Side-chain recognition between a minibinder and an ArnR1-like protein

The target is an ArnR1-like winged helix-turn-helix domain-containing protein from Candidatus Methanomassiliicoccus intestinalis: MELDKHQQAMIKHLFKNGRMKKSEVYTVVPTGGNRARKLDEMKSWGFVTYDLRKYENNTTFVELTEKGKMIAQRLIEIDQISEGKVPENQVL

The starting binder has 71 residues: MEEELKEFFAENMSDEELIRLIKELLFYIVEQPSKEIDPSSLQLLNLLIQILVERIKERKKEKKEEEEEKD

The predicted pose of the binder on its target:
């Protein structure tokens, strides 16, 4: 499988900012970009997990798995390299 | 042995080829059904990235020197 540009944007956003509301993940994809389906696909592939918080108005939070973190980090590094930049060191 | 492999890739692959191989290897790693990541695949991925980083650093140094000579 391969992540599309919108899925790559969501996973990189999660990596940079950490666990967040599902609605906040969607902000990096244009309206009408099938954001819910694309995020659900990443959940089914094992890159993200959902956490439903009943005590927080049934808000769903999204967090990267370890596999998702690895993908996101490497995609960010590839983007920087493609722009002719030196990737920043990241602790893993 | 890893130094010999690094020299092989550095001498034989362009930046575009290295980037393509890195992406293919990344997707190979994530397609594995196990949560365990193949250590050899991860080591190879890191090696290829290191080659590109070293090339970018060297080019920036050379470009800066070249621009100073033209001024």
């Amino acid at each position: 499988m391969e992540l599309d540009k919108h899925q790559q944007a969501m996973i990189k956003h999660l990596f940079k900012n950490g666990r967040m509301k599902k609605s906040e993940v969607y902000t990096v994809v244009p309206t009408g970009g099938n954001r819910a389906r694309k995020l659900d696909e990443m959940k089914s592939w094992g890159f993200v997990t959902y956490d439903l918080r009943k005590y927080e108005n049934n808000t769903t939070f999204v967090e990267l798995t370890e596999k998702g973190k690895m993908i996101a980090q490497r995609l960010i590094e590839i983007d920087q390299i493609s722009e002719g930049k030196v990737p920043e060191n990241q602790v893993l | 042995m890893e130094e010999e492999l690094k020299e092989f890739f550095a001498e034989n692959m362009s930046d575009e080829e290295l980037i393509r191989l890195i992406k293919e290897l990344l997707f190979y790693i994530v397609e594995q059904p196990s949560k365990e990541i193949d250590p050899s695949s991860l080591q190879l991925l890191n090696l290829l990235i290191q080659i590109l980083v070293e090339r970018i650093k060297e080019r920036k140094k050379e470009k800066k020197e070249e621009e100073e000579e033209k001024d």

The site follows a target helix bearing Lys67, Met70, Ile71, Arg74, Leu75, Ile78 and Ile81. Target Met1, Glu2 and Phe47 lie at one end, and the Gly84–Pro87 loop at the other. The binder meets this surface with its second and third helices and their connecting loop.

All structures are computed, and every binding outcome comes from a predicted score, not a measurement. Each step makes substitutions in the working design, the best binder so far, and is compared with it. Residues not labelled as the target's belong to the binder.

1. The first step combines L26F, V30K, L45V and K60A. Leu26 rests on target Ile71, Arg74 and Leu75, Val30 on target Phe47 and Ile71, and Leu45 on target Arg74, while Lys60 grazes the target's 84–86 loop. The predicted effect is negative, and the starting design stays. No reliable binding pose emerges, so new contacts cannot be read. Placing a charged lysine against hydrophobic residues is one plausible cost.

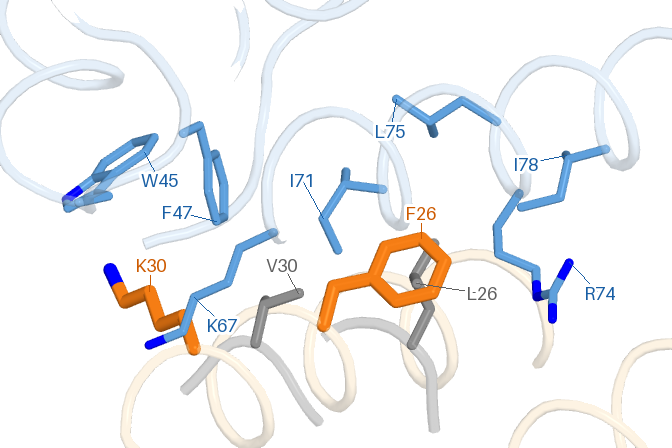
L26F and V30K near target Phe47, Ile71, Arg74 and Leu75, with old side chains gray, new ones orange and target residues blue. Dashes in these pictures mark polar contacts in a single prediction; only those that persist from model to model count as bonds in the text.

2. K23I, V30L and V53Y replace residues lying against target Ile78, the Phe47/Ile71 pair and Pro87, respectively. Predicted affinity decreases, and the set is dropped. Again the model cannot place the binder with confidence. Leucine keeps position 30 hydrophobic but changes its branching; whether this or another substitution is responsible remains unresolved.

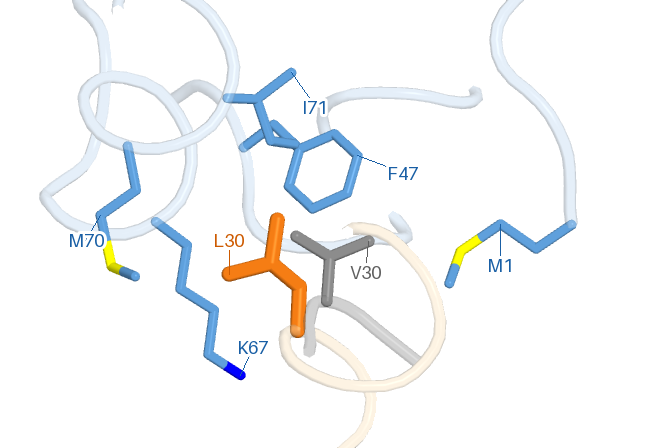
V30L near target Phe47, Met70 and Ile71.

3. Next come Q32E, L52I and I56V. The Gln32 backbone hydrogen-bonds to target Lys67, Leu52 touches target Ile81, and Ile56 spans target Ile81, Gly84, Lys85 and Val86. The combination is predicted to be neutral and is not adopted. Ile52 keeps its partner, Val56 reaches only target Gly84 and Lys85, and both Glu32 and Glu31 lack the former hydrogen bonds. These peripheral contacts appear individually dispensable.

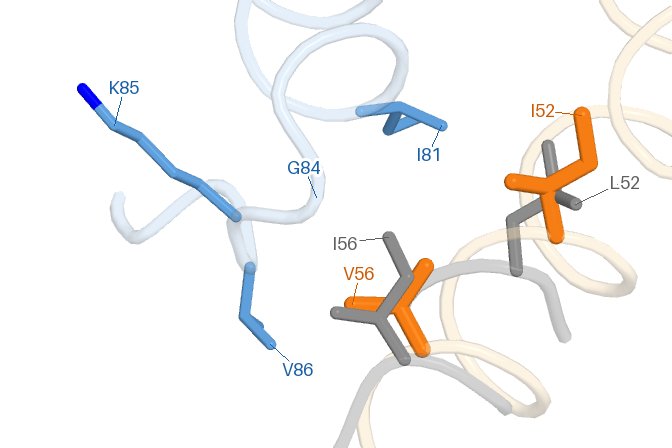
I56V and L52I near target Ile81, Gly84, Lys85 and Val86.

4. I22A, E24G, F27Q and V30I all fall in the second helix. Ile22 contacts target Ile78, Phe27 target Glu2, and Val30 target Phe47 and Ile71; Glu24 has no regular partner. The result is computed to be favorable and becomes the working design. Ile30 additionally reaches target Leu3, Gln27 hydrogen-bonds to the target Met1 backbone, and Ala22 only brushes target Ile78. Fuller hydrophobic packing and a polar partner for the target's N-terminus may both contribute.

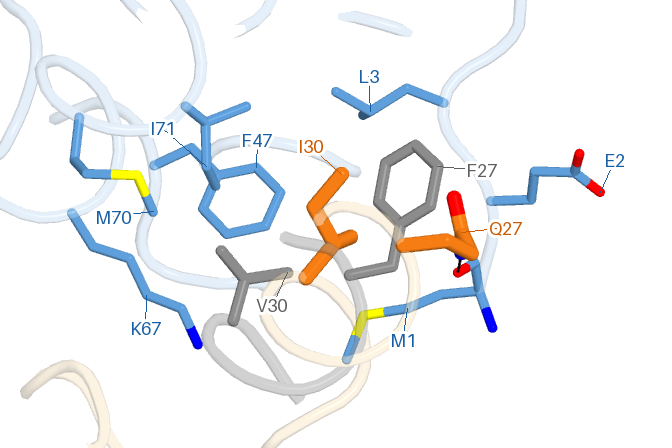
V30I and F27Q near target Met1, Glu2, Leu3, Phe47 and Ile71.

5. This step makes I30V, S34Q, I37V and N46S. Ile30 fits against target Leu3, Phe47 and Ile71. The Ser34 backbone bonds to target Lys67, Ile37 touches target Lys67 and Met70, and Asn46 hydrogen-bonds to target Arg74. The variant is inferior by the score and is set aside. Positions 34, 37 and 46 keep their partners, but Val30 loses target Leu3, Leu26 loses target Arg74, and Ile29 parts from target Lys67 and Met70. Three shortened side chains may together loosen the fit.

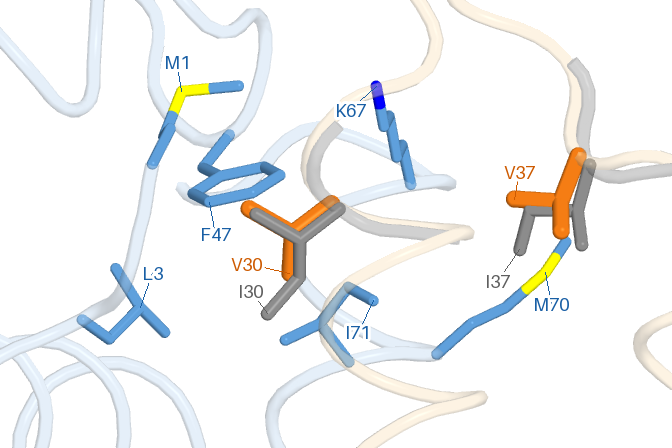
I30V and I37V near target Leu3, Phe47, Lys67, Met70 and Ile71.

6. With E31Y, Q32I and I56V, the residues replaced are Glu31, which skims target Met1; Gln32, whose backbone bonds to target Lys67; and Ile56, which covers target Ile81 and the 84–86 loop. The set is predicted to be deleterious and is not kept. Tyr31 adds no firm contact, Ile32 preserves the backbone bond, and both Val56 and Ile19 lose target Ile81. Thinner packing there may matter, although I56V also belongs to the neutral set of step 3.

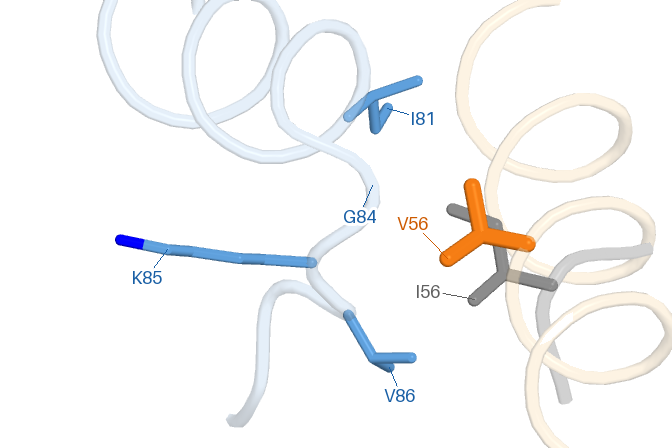
I56V near target Ile81, Gly84, Lys85 and Val86.

7. K23R, L25A, E31D and S34A enter together. Lys23 lies on target Ile78, Leu25 has no consistent contact, Glu31 grazes target Met1, and the Ser34 backbone bonds to target Lys67. Predicted affinity increases, and all four are carried forward. Arg23 retains target Ile78 while adding a salt bridge to target Asp79 and a hydrogen bond to target Ser82. Asp31 bonds to the target Met1 backbone, and the Glu36 backbone engages target Lys67 as position 34 recedes. Arginine's branched, multi-donor head is a likely contributor.

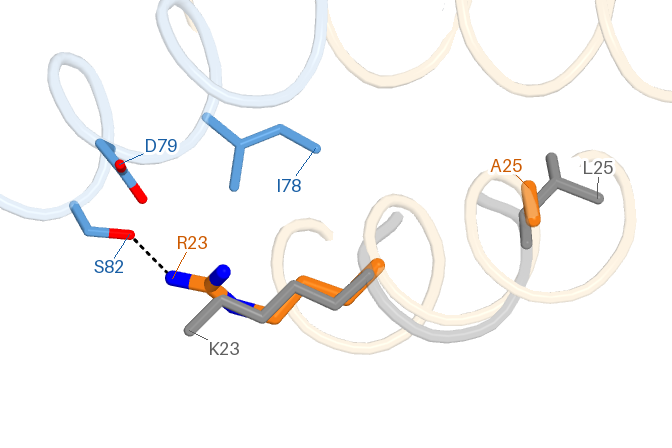
K23R and L25A with target Ile78, Asp79 and Ser82.

8. The substitutions are Q27R, I29Y, I37W and L42A. Gln27 hydrogen-bonds to the target Met1 backbone. Ile29, Ile37 and Leu42 surround target Met70, the first two also engaging target Lys67. The predicted effect is strongly negative, so the working design stands. Arg27 loses the hydrogen bond, Ala42 leaves the interface, and Leu26 shifts from target Ile71 to Ile78. Both rings touch target Met70, but their bulk may displace the helix, and the backbone bonds from positions 29 and 36 to target Lys67 disappear.

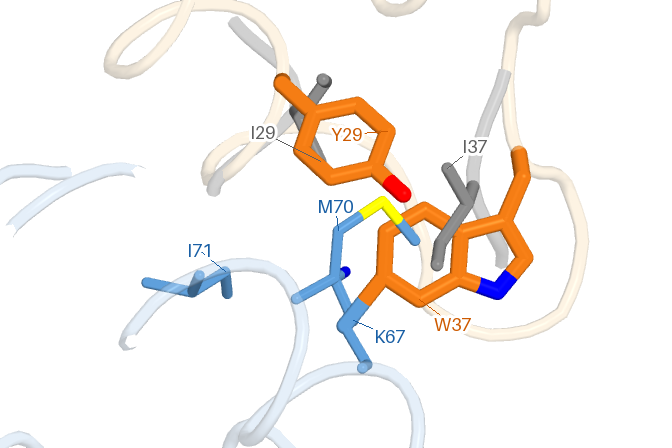
I37W and I29Y near target Lys67, Met70 and Ile71.

9. A22H, N46E and I56M alter a light contact with target Ile78, a hydrogen bond to target Arg74, and the packing over target Ile81 and the 84–86 loop. The outcome is computed to be highly unfavorable, and none is retained. Met56 keeps the same partners, but Glu46 scarcely meets target Arg74 despite its complementary charge. His22 presses on target Arg74 and Ile78, while Arg23 loses target Ile78 and Ser82. Crowding by the histidine could explain this rearrangement.

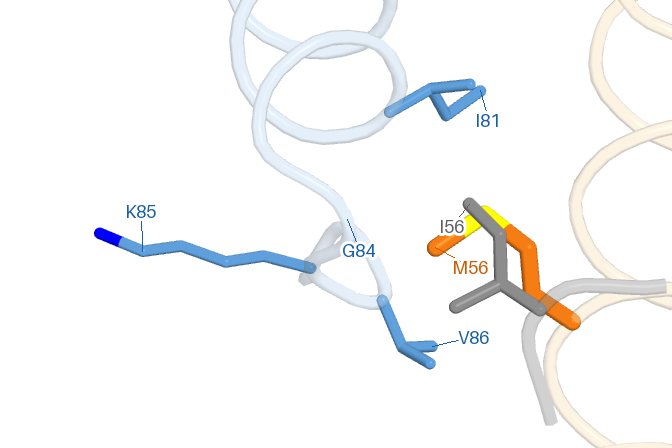
I56M near target Ile81, Gly84, Lys85 and Val86.

10. In E3K, N46D and I56L, the outgoing Glu3 lies away from the interface, Asn46 hydrogen-bonds to target Arg74, and Ile56 covers target Ile81 and the 84–86 loop. This variant is superior by the score and becomes the working design. Asp46 forms a salt bridge with target Arg74, and Leu56 touches just Ile81 and Gly84 of the target. Ala22 and Leu26 gain target Ile78, although Ile29 and Glu36 release target Lys67. Aspartate probably helps by adding charge at asparagine's length, where the longer glutamate made little contact.

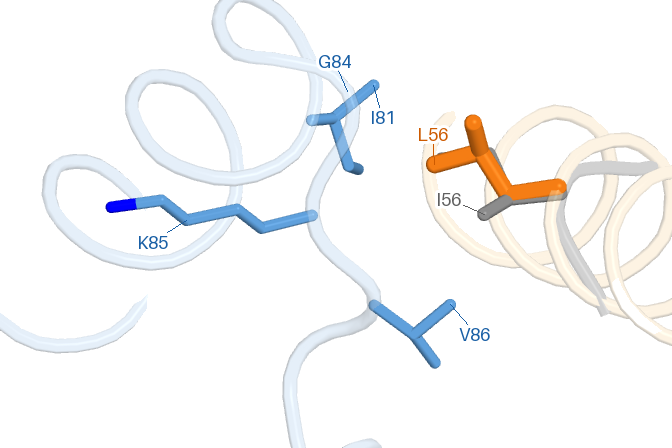
I56L near target Ile81, Gly84, Lys85 and Val86.

11. I19W, A22I, Q27Y and I30W each enlarge a side chain. Ile19 touches target Ile81, Ala22 target Ile78, and Gln27 the target Met1 backbone; Ile30 nestles among target Met1, Phe47 and Ile71. Predicted affinity decreases sharply, and the set is discarded. Trp30 spreads toward target Trp45 but leaves target Ile71, and Tyr27 lacks the hydrogen bond. Trp19 reaches target Ile78 and Ser82, while Arg23 loses all its partners. The added bulk seems to disrupt well-matched interactions.

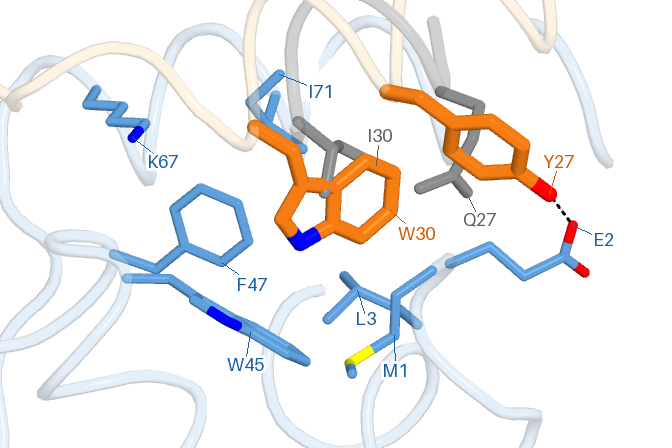
I30W and Q27Y near target Met1, Glu2, Leu3, Trp45, Phe47 and Ile71.

12. This step applies L26Y, D31G, L45Y and L52M. Leu26 sits centrally on target Ile71, Arg74, Leu75 and Ile78. Asp31 here only brushes target Met1, Leu45 rests on target Arg74, and Leu52 on target Ile81. The set is predicted to be strongly deleterious and is rejected. Tyr45 gains a bond to the target Arg74 backbone, but Tyr26 and Ala22 lose target Ile78, and Gln27 loses its hydrogen bond. A ring at 26 may fit poorly, consistent with step 1, and glycine may weaken the helix end.

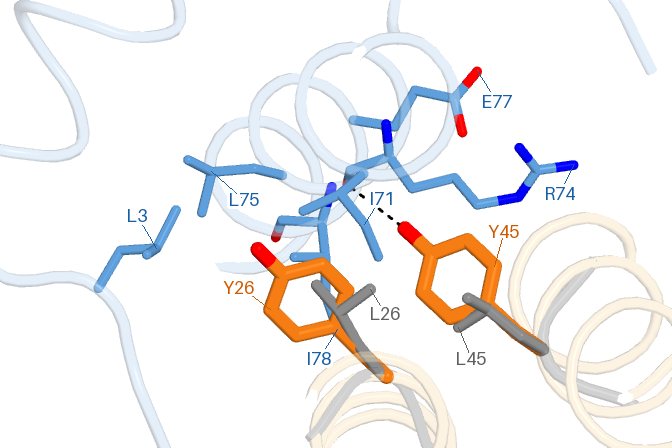
L26Y and L45Y near target Ile71, Arg74, Leu75 and Ile78.

13. R23A, I37P and I49V follow. Arg23 engages target Ile78, Asp79 and Ser82, Ile37 touches target Lys67 and Met70, and Ile49 lies across target Arg74 and Ile78. The variant is far inferior by the score, leaving the working design unchanged. Pro37 keeps its partners, but Ala23 cannot make the polar bonds, and Val49 merely grazes target Glu77 and Ile81. Stripping contacts from both sides of target Ile78 is the likely cost.

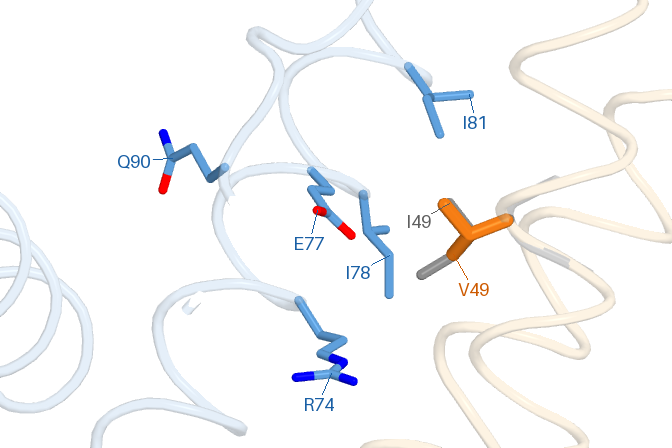
I49V near target Arg74, Glu77, Ile78 and Ile81.

14. E11D, R20S and D71Q replace three residues without persistent target contacts. The predicted effect is positive, and this becomes the working design. The new residues make no lasting contact either, so the interface offers no explanation for the gain.

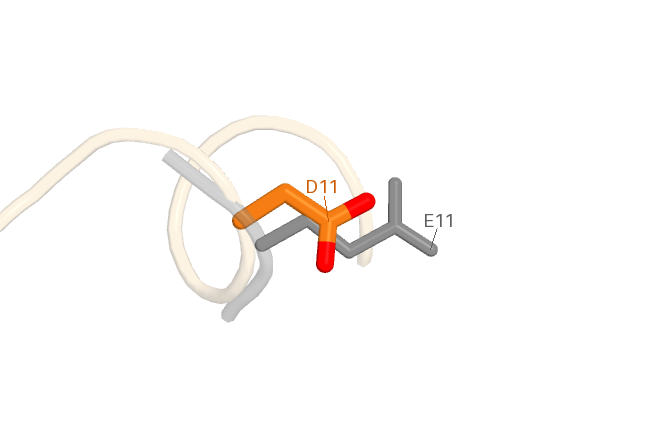
E11D, with no target residue close enough to be drawn.

15. The next set is D31S, K35G, V53T and K61A. Asp31 hydrogen-bonds to the target Met1 backbone, Lys35 skims target Lys67, Val53 touches target Ile81 and Pro87, and Lys61 has no steady partner. Predicted affinity is essentially unchanged, and the working design remains. Ser31 loses the bond and Thr53 keeps only target Pro87, while backbone bonding to target Lys67 passes from Ala34 to Pro33 and Glu36. The edges of the interface seem adaptable.

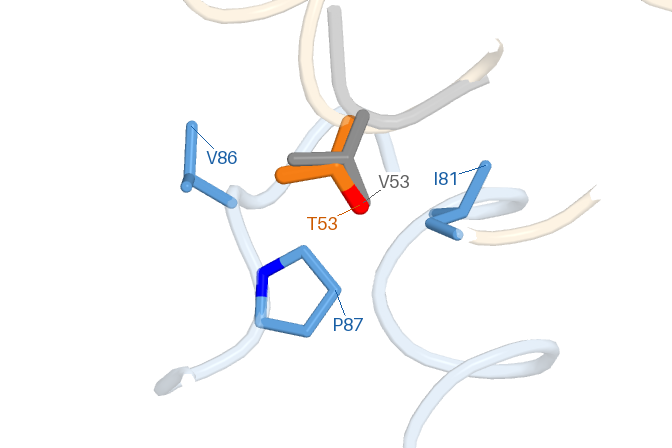
V53T near target Ile81, Val86 and Pro87.

16. E58A, E67K and E68D change third-helix residues that do not engage the target. The result is computed to be neutral and is not carried forward. The replacements also stay clear, and Leu42 picks up target Met70. Charge in this part of the binder appears to matter little.

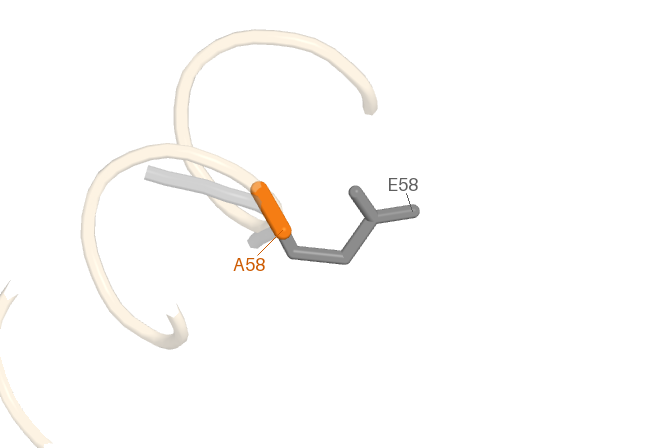
E58A, with no target residue close enough to be drawn.

17. I30V, L45F, K57L and K60R are made together. Ile30 contacts target Met1, Leu3, Phe47 and Ile71, Leu45 contacts target Arg74, and both lysines touch target Val86. The score is about level, so the working design is kept. Val30 gives up target Met1 and Leu3, and Arg23 loses its polar bonds, but Phe45 adds target Ile78 and Arg60 bonds to the target Gly84 backbone. Gains and losses may cancel.

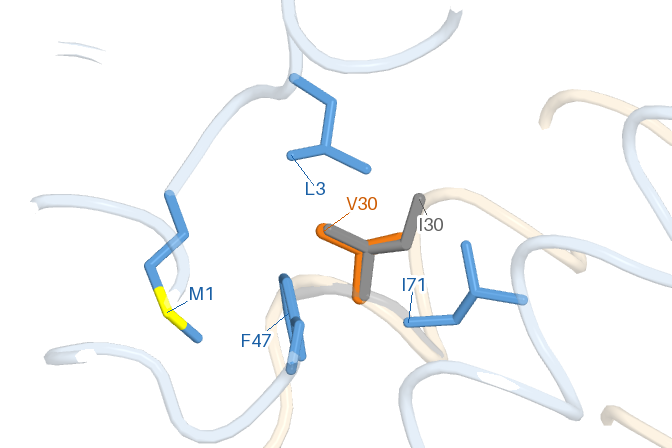
I30V near target Met1, Leu3, Phe47 and Ile71.

The best design is that of step 14, which also carries the substitutions of steps 4, 7 and 10. It has a confidently modelled interface and is far superior to the start by the score: MEKELKEFFADNMSDEELISLARGALQYIIDQPAKEIDPSSLQLLDLLIQILVERLKERKKEKKEEEEEKQ

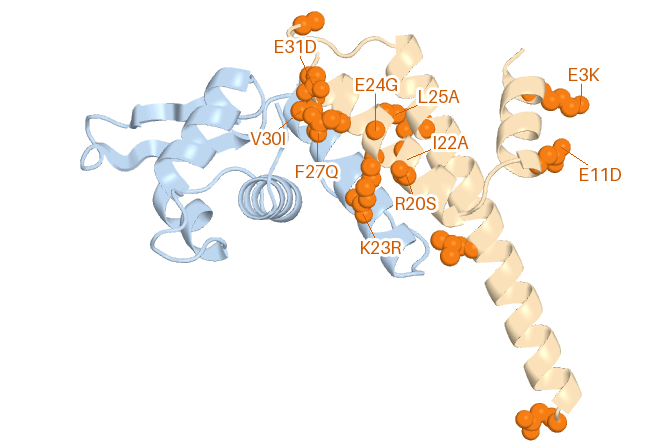
The final complex, with the target pale blue, the binder pale orange and side chains that differ from the start as orange spheres.

The predictions favor aliphatic side chains along the target helix, though no substitution is tested alone. Leu26 covers target Ile71, Arg74, Leu75 and Ile78, and Ile49 meets Arg74 and Ile78 from the neighboring binder helix. Ile30 fills the patch formed by target Met1, Leu3, Phe47 and Ile71, where valine covers less. Ile19, Leu52, Val53 and Leu56 surround target Ile81, and a small residue suffices at 22.

The favored polar partners are Asp46 for target Arg74, Arg23 for target Asp79 and Ser82, and Gln27 for the target Met1 backbone. Target Lys67 accepts backbone bonds from several positions in the binder's loop.

The predictions caution against bulky rings at 19, 22, 26, 29, 30 and 37, lysine at 30, glutamate at 46, and shortening 23 and 49 together. Position 45 can accommodate phenylalanine, and the binder's C-terminal surface tolerates changes in charge.